Designing a minibinder against Thioclava CheZ

Our target is CheZ from Thioclava, a member of a protein family known for switching off the CheY signal in bacterial chemotaxis. The site is a long, mostly helical surface, rich in leucine and isoleucine, with loops and charged side chains along its margins.

Here is the target: MQQQARRVPLADLTARVGRELEALARMSISLQRALSASGIDSSLAPQIIRELQSIDRISQSLEDLGVFVSTLAEQISPDLACDADPIFASLRLQDLADALDPQHFTEIETRASEGDVSWL

And here is the starting design, a minibinder of 76 residues that lays two helices against the site: MKPSRFQKAIIRIIRKQLRKQYNILKSIAKTLKYMLKALKEEGADEKLYKFLKKVIKALKRFQKRIKKLYKIVSKI

Predicted starting complex, target first:
Amino acid sequence: MQQQARRVPLADLTARVGRELEALARMSISLQRALSASGIDSSLAPQIIRELQSIDRISQSLEDLGVFVSTLAEQISPDLACDADPIFASLRLQDLADALDPQHFTEIETRASEGDVSWL
Amino acid sequence: MKPSRFQKAIIRIIRKQLRKQYNILKSIAKTLKYMLKALKEEGADEKLYKFLKKVIKALKRFQKRIKKLYKIVSKI
Repeated sequence: MQQQARRVPLADLTARVGRELEALARMSISLQRALSASGIDSSLAPQIIRELQSIDRISQSLEDLGVFVSTLAEQISPDLACDADPIFASLRLQDLADALDPQHFTEIETRASEGDVSWL
Repeated sequence: MKPSRFQKAIIRIIRKQLRKQYNILKSIAKTLKYMLKALKEEGADEKLYKFLKKVIKALKRFQKRIKKLYKIVSKI
């Protein structure tokens, strides 16, 4: 009746979100290492140091959330699917669309996004 | 008390990374909101719906904390 929308397993989307959250946790760890290597924290006001130290707690929480979301994906029935067209059509954010679409990575191998606003 | 040239370069990198993380968190939350909408239309399990709502709420808290850190780093 209607045009056939692209149906994507909900478990797959959820697992991909979990993996992206784990990747964010790794970025936060790298941020911590850069901050420590700079020595800037030894010359900052104590209240600023306390705020910057929250990066570690944020990183741990992001990793825990990523693991939780990935585990949740394993509990989702593989028969549950959703119409992904409204999700992908409304996402013009290149970083997340690229992470969720394997065809984009296979067809286009480029380093152009490395220095851009998008992550990667 | 002022940061060195080396420290300024690292601060700039940290600031840009915080902005990237904020944008990615925002995009993930938007994706999860659309997934919640799809779940409601499919009549999905109430427990799953509630869990995903909690994930979105946690992501909004992370967005606020990352934004605060961005402002702090931008003033150094």

Nobody has measured binding here, so every structure and outcome we discuss is a computed prediction. Each variant makes one or more replacements in the best binder so far, which we call the baseline.

1. Against the target, the N23V+Y34V form is predicted to perform on a par with the baseline. Binder position 23 makes no lasting contact as either asparagine or valine. At position 34, also in the first helix, valine meets the target's Ile87 just as tyrosine does, so the ring seems dispensable for that contact. We keep the starting design.

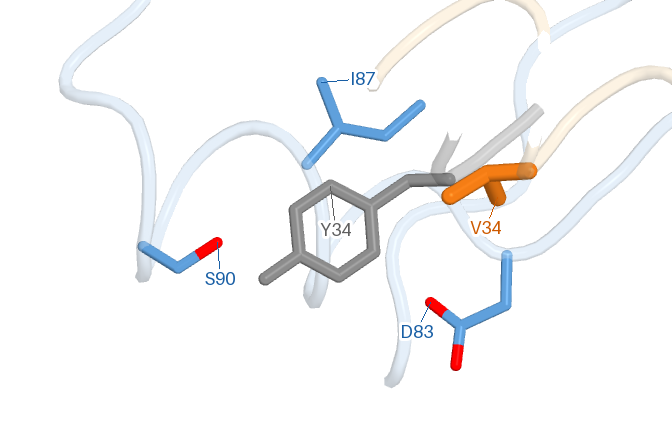
Y34V beside target Asp83, Ile87 and Ser90, with the old side chain in gray, the new one in orange and the target's residues in blue. These views use one predicted model apiece and draw its polar contacts as dashes; the discussion ignores those that don't recur across predictions.

2. A38K+L59F versus the baseline: far weaker predicted binding. Beforehand, the binder's Ala38 rests on target Cys82, and its Leu59, in the second helix, on target Leu65. Afterward, the binder cannot be placed reliably. Both new side chains are larger, so crowding is plausible, but we cannot say which is responsible, and we keep neither.

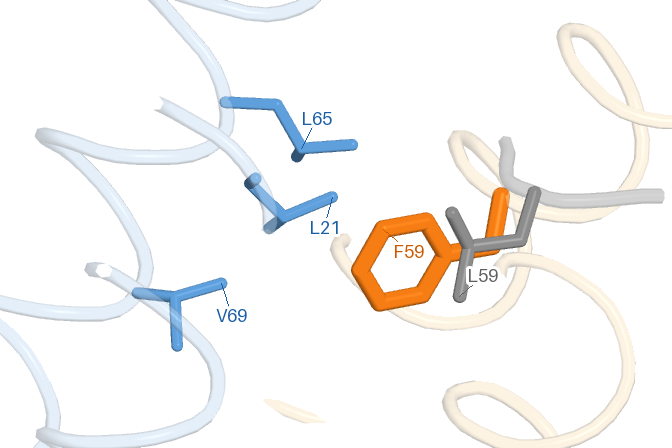
L59F with the target's Leu21, Leu65 and Val69.

3. Computed binding after Q21M is on par with that of the baseline. The binder's Gln21, midway along the first helix, touches target Leu24 and hydrogen-bonds to target Ser28. Methionine gives up that bond and lies across the target's Leu24, Met27 and Ser28. Added nonpolar contact may offset the lost polar one. Glutamine stays.

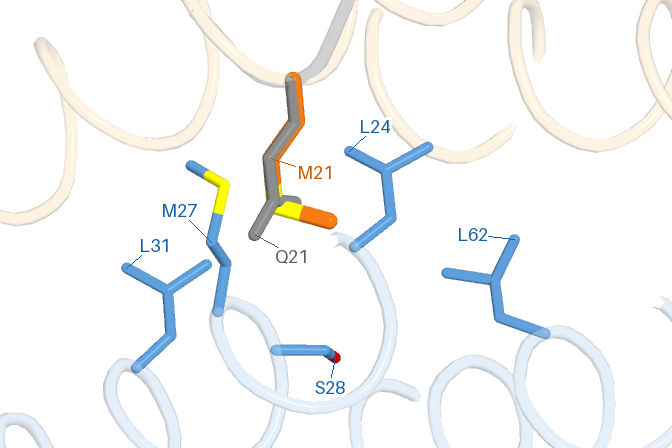
Q21M near target Leu24, Met27 and Ser28, with the old binder laid onto the new pose.

4. A38G+R65L yields a binder expected to grip the target far less firmly than the baseline. Without alanine's methyl group, binder position 38 hardly reaches target Cys82, while leucine at binder position 65 keeps arginine's contact with target Ile58. The binder's Val55 also loses target Phe68, though other contacts appear. Glycine tends to destabilize helices, but removing the arginine could matter too. We drop both.

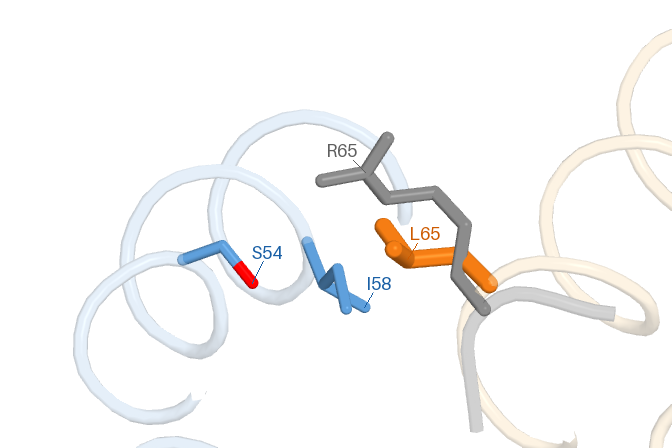
R65L alongside the target's Ser54 and Ile58.

5. With I28L, the prediction is a binder likely tighter than the baseline. In the first helix, the binder's Ile28 contacts target Leu21; leucine keeps that contact and also reaches target Val17 and Glu20. The side chains are the same size, but leucine branches farther from the backbone, which apparently suits this patch. The gain comes even though binder Leu59 and Ile66 lose touch with target Leu65 and Ile58, respectively. This becomes our baseline.

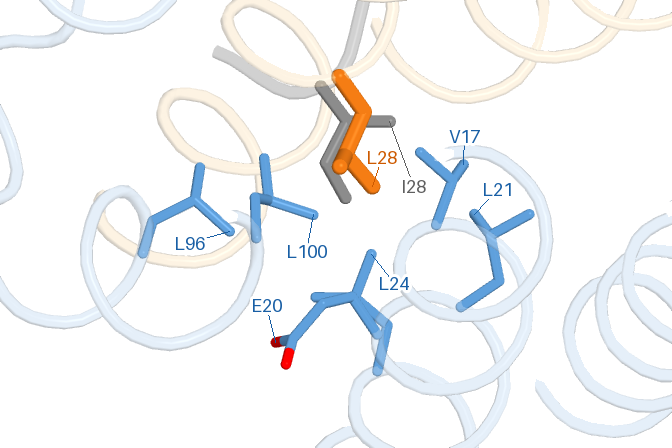
I28L among the target's Val17, Glu20, Leu21 and Leu24.

6. Against the target, the A38T+F51L+F62I form is predicted to perform better than the baseline. The binder's Thr38 stays on target Cys82. In the second helix, binder Leu51 keeps target Leu72 but gives up Phe68, and binder Ile62 keeps target Ser61 and Leu62 but gives up Ile58 and Leu65. Elsewhere, binder Gln7 gains hydrogen bonds to target Ser43 and the Gly39 backbone, binder Ile66 regains target Ile58, and binder Glu42 loses its salt bridge to target Arg7. Smaller side chains in place of the rings may let the helices settle differently, but no single replacement can take the credit. All three carry forward.

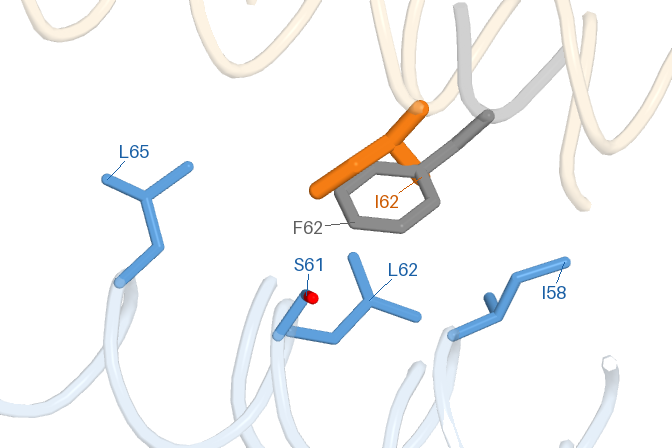
F62I facing target Ile58, Ser61, Leu62 and Leu65.

7. L25R+L59W+I76Y versus the baseline: far weaker, as modelled. In the baseline, binder Leu25 meets target Leu24, binder Leu59 now meets target Leu21 and Leu65, and the binder's terminal Ile76 meets target Leu44 and Ile48. The variant gives no trustworthy arrangement with the target. A charge and bulky rings may be hard to accommodate on these oily patches, though we cannot separate their effects. The baseline stands.

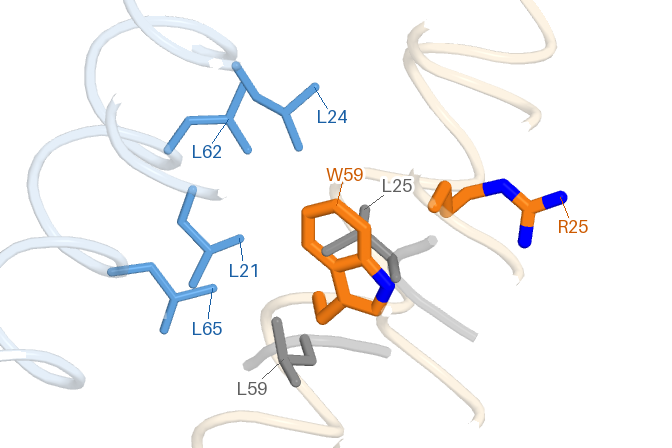
L59W and L25R with target Leu21, Leu24, Leu62 and Leu65.

8. Predicted binding after K68R matches that of the baseline. The binder's Lys68, late in the second helix, forms a salt bridge with target Glu51, and arginine does the same. Either positive group appears to serve, and we stay with lysine.

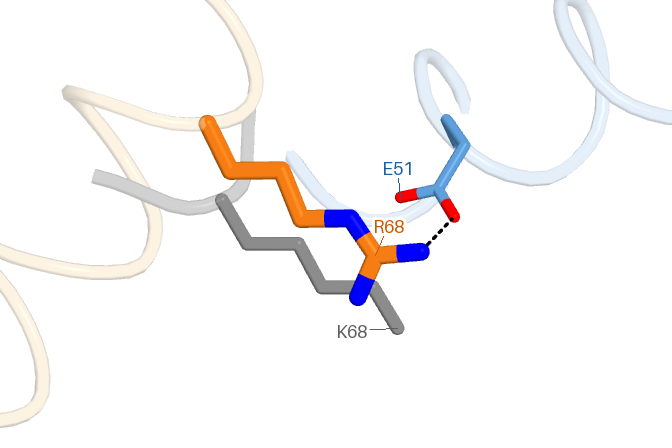
K68R next to the target's Glu51.

9. K20Y+Q21I+I76A yields a binder predicted to grip less firmly than the baseline. Where binder Lys20 has no stable partner, tyrosine reaches target Met27, Leu93 and Val117. However, binder Ile21 cannot make glutamine's hydrogen bonds to target Ser28 and the Leu24 backbone, and binder Ala76 loses target Ile48 and only grazes Leu44. Since methionine is tolerated at binder position 21, lost hydrogen bonds alone are an unlikely explanation; isoleucine's shape or the shortened terminal side chain may contribute. None is kept.

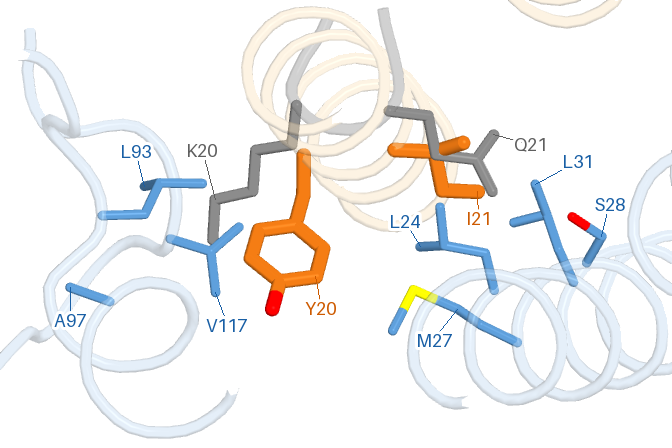
Q21I and K20Y near target Leu24, Met27, Ser28, Leu93 and Val117.

10. With V55F+L59M, the prediction is a binder likely far looser than the baseline. At binder position 55, phenylalanine retains valine's contacts with target Leu65, Phe68 and Val69 and adds Leu21. Meanwhile, binder Met59 only brushes target Leu21 and Leu65, against which leucine sits snugly. Perhaps the ring crowds its neighbour one turn along the helix. We discard the pair.

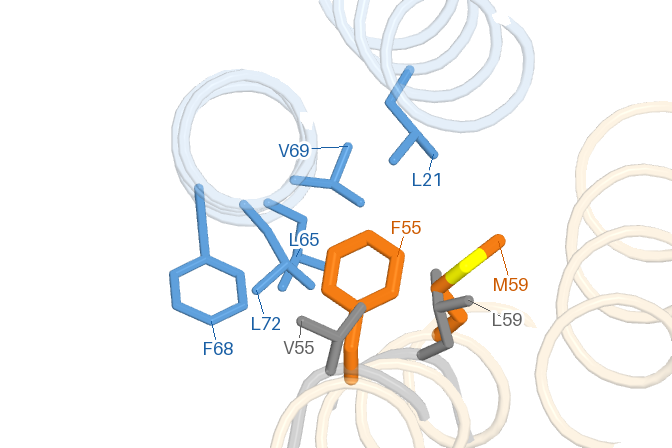
V55F and L59M among target Leu21, Leu65, Phe68 and Val69.

11. Against the target, the V55I form is expected to perform about as well as the baseline. Isoleucine touches the same target residues as valine: Leu65, Phe68 and Val69. Binder Glu42 recovers its salt bridge to target Arg7, while binder Leu52 loses target Leu72. There seems to be room for an extra carbon but no reward for it, so valine remains.

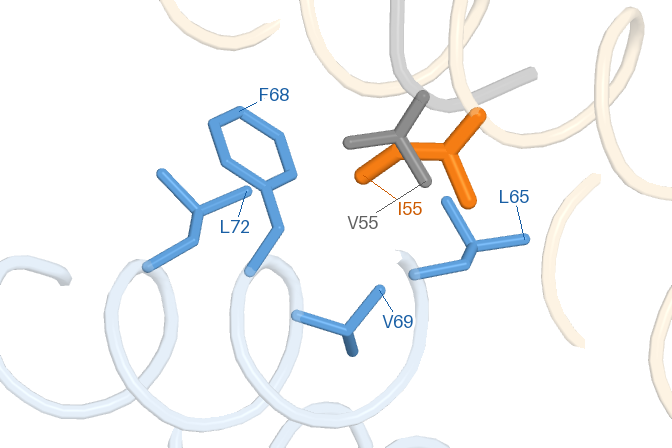
V55I with the target's Leu65, Phe68, Val69 and Leu72.

12. T31R+L32K+Y34F versus the baseline: far weaker in the prediction. Along the baseline's first helix, Thr31 lies on target Ile87, Leu32 on target Val17, and Tyr34 on target Cys82 and Ile87. The variant has no dependable placement, so we cannot inspect its contacts. Long, positive side chains aimed at nonpolar surface seem a likelier cause than the loss of tyrosine's hydroxyl. We leave all three behind.

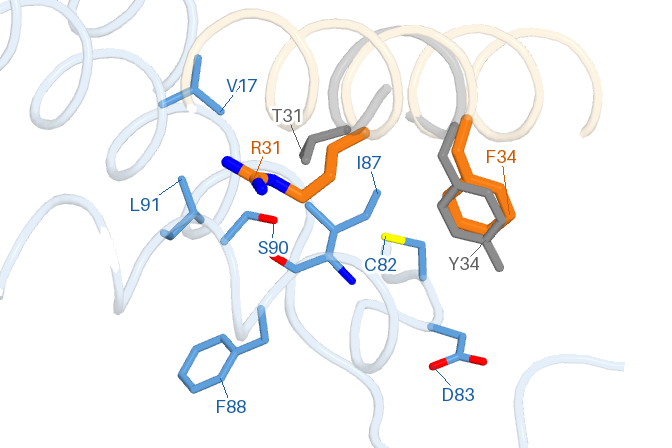
Y34F and T31R near target Val17, Cys82 and Ile87, with the variant laid onto the earlier design's pose.

13. Modelled binding after I10V+S27E is better than that of the baseline. Binder Val10 keeps isoleucine's contacts with target Ala34 and Ser38. Farther along the first helix, binder Ser27 scarcely reaches target Ser90, whereas glutamate extends along target Leu91, Arg92, Leu93 and Leu96 and hydrogen-bonds to the Arg92 backbone. Binder Leu28 also gains target Leu96, and binder Thr31 gains target Leu13 and Leu100. Reaching this loop is a plausible explanation, although neither replacement is tested alone. Both enter the baseline.

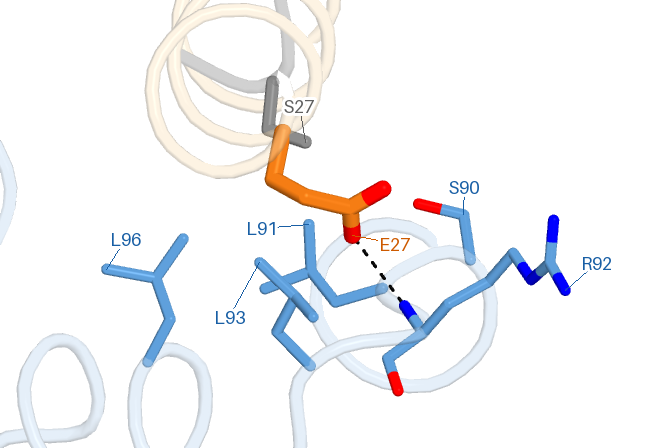
S27E beside target Ser90, Leu91, Arg92, Leu93 and Leu96.

14. K68R, now on this baseline, yields a binder computed to grip the target just as firmly. Arginine again takes over lysine's salt bridge with target Glu51, suggesting that the choice of positive side chain matters little here. Lysine is retained.

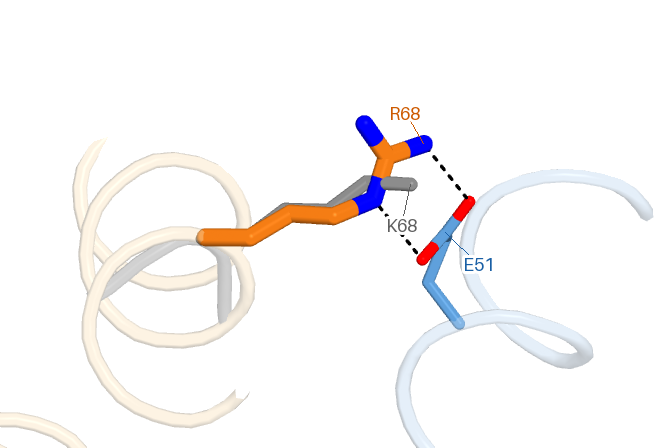
K68R and the target's Glu51.

15. With K68R+L69V, the prediction is a binder likely on par with the baseline. The salt bridge from binder position 68 to target Glu51 persists. Next door, binder Leu69 touches target Leu52 and Ile55, while the shorter valine reaches only Ile55. That lost contact appears to cost little, and the baseline is unchanged.

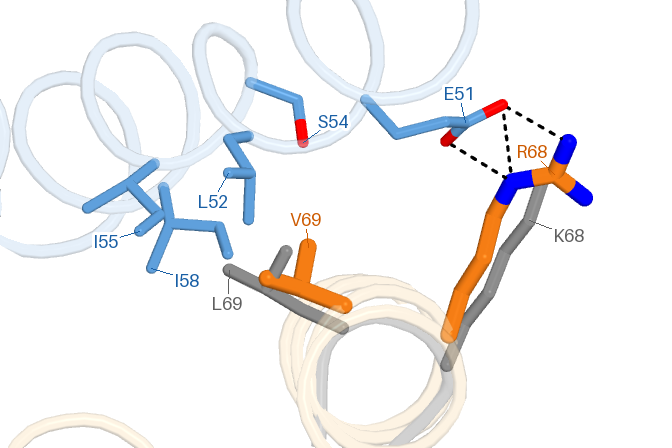
L69V and K68R facing target Glu51, Leu52 and Ile55.

16. Against the target, the P3F form is predicted to perform much like the baseline. In the binder's opening loop, Pro3 touches target Ile40, and phenylalanine adds target Leu44. Binder Val10 gains target Ile40, but binder Gln7 loses its packing against target Ser38 and its hydrogen bonds to Gly39 and Ser43. These gains and losses may cancel. Proline stays.

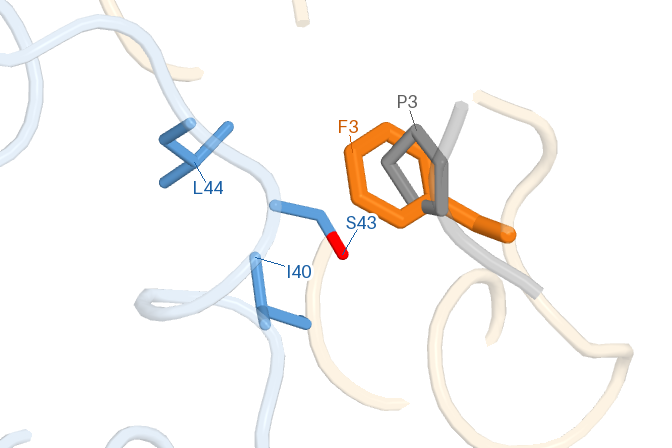
P3F near the target's Ile40, Ser43 and Leu44.

17. L48V versus the baseline: equivalent predicted binding. Early in the second helix, binder Leu48 rests against target Leu72 and Ile76, and valine reaches both as well. A smaller hydrophobic side chain seems sufficient, but without a gain we keep leucine.

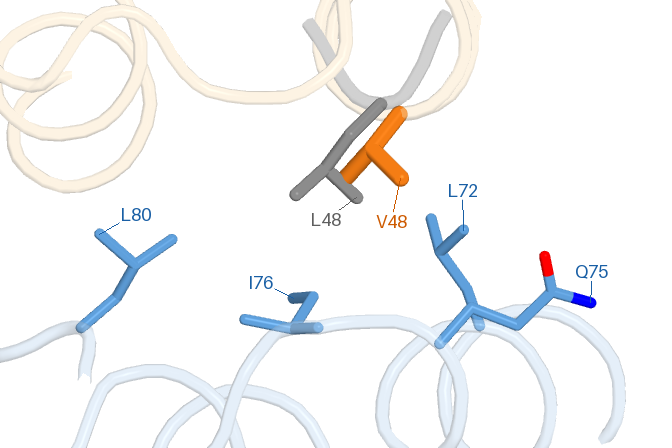
L48V with target Leu72, Gln75, Ile76 and Leu80.

18. Expected binding after Q21M+K68R+I72T is level with that of the baseline. Binder Met21 again trades glutamine's hydrogen bonds for packing across target Leu24, Met27 and Ser28. Binder Arg68 now makes only glancing contact with target Glu51, while binder Thr72 touches that glutamate as isoleucine does. The salt bridge may therefore be dispensable, unless the other replacements compensate. We adopt none of them.

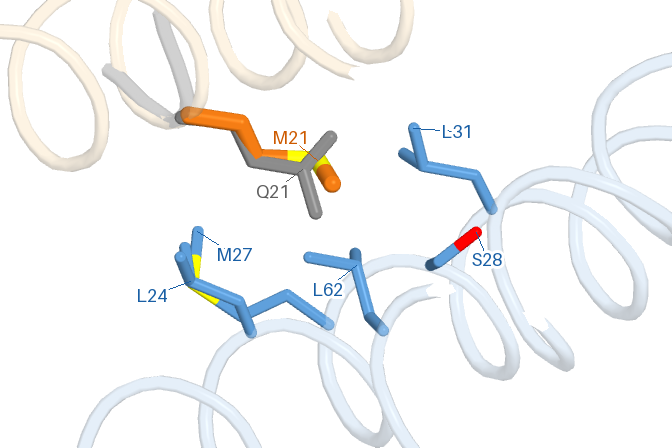
Q21M among target Leu24, Met27, Ser28 and Leu31.

19. L39V+R65Y yields a binder predicted to grip far less firmly than the baseline. Originally, binder Leu39 meets target Leu10, and binder Arg65 lies on target Ile58, close to the like-charged Arg57. The variant sits differently: its Val39 skims target Leu35 and Ile40, and its Tyr65 contacts target Arg16, Val17, Phe88 and Leu91 and hydrogen-bonds to the Leu13 backbone. These contacts belong to another arrangement and do not tell us which replacement upsets the original one. Neither is kept.

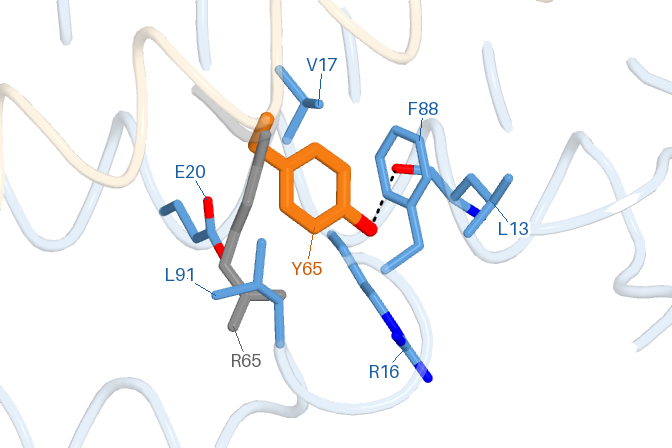
R65Y near target Leu13, Arg16, Val17, Phe88 and Leu91, with the old binder laid onto the new pose.

Our best design is therefore variant 13, which carries I10V+S27E+I28L+A38T+F51L+F62I. It is predicted to bind far better than the starting design, and its interface is modelled with confidence.

Here is its sequence: MKPSRFQKAVIRIIRKQLRKQYNILKELAKTLKYMLKTLKEEGADEKLYKLLKKVIKALKRIQKRIKKLYKIVSKI

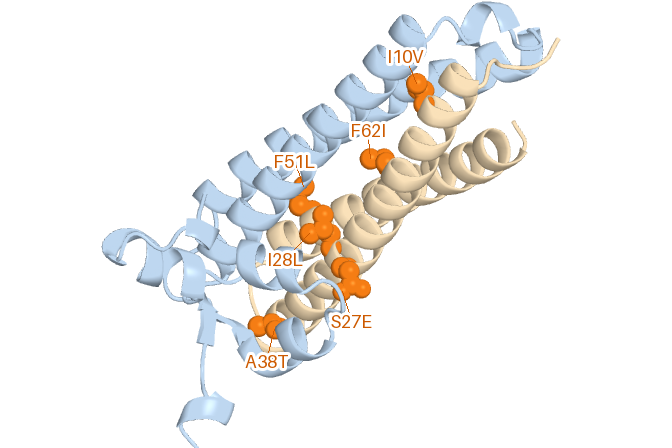
The whole final complex, with the target in pale blue, the binder in pale orange and the side chains that differ from the start as orange spheres.

So what does this target want? The predictions favor a long, largely aliphatic face. On the binder's first helix, Ile14, Leu18, Ile24, Leu25, Leu28, Leu32, Met35 and Leu39 cover the target's hydrophobic stretch from Leu10 to Leu35. On the second, binder positions 48, 51, 52, 55, 62, 66 and 69 follow the target from Leu52 to Ile76. Shape appears to matter more than bulk: leucine at binder position 28 is the only gain traced to a single replacement, while binder Thr38, Leu51 and Ile62 are favored as a group.

Around that face, the favored design has polar side chains that reach the backbone of the target's loops: binder Gln7, and binder Glu27, which arrives together with Val10. Other binder positions look forgiving, accepting glutamine or methionine at 21, tyrosine or valine at 34, leucine or valine at 48 and 69, valine or isoleucine at 55, and lysine or arginine at 68.

The predictions disfavor binders with positive charges at 25, 31, 32 or 38, glycine at 38, aromatic rings at 55 or 59, or leucine or tyrosine in place of Arg65, as well as those with shortened side chains at 39 or 76. Each of these warnings comes from combined replacements, so the blame is uncertain. Overall, the predictions favor keeping the central face uncharged, its side chains moderate in size, and hydrogen-bonding partners within reach of the loops.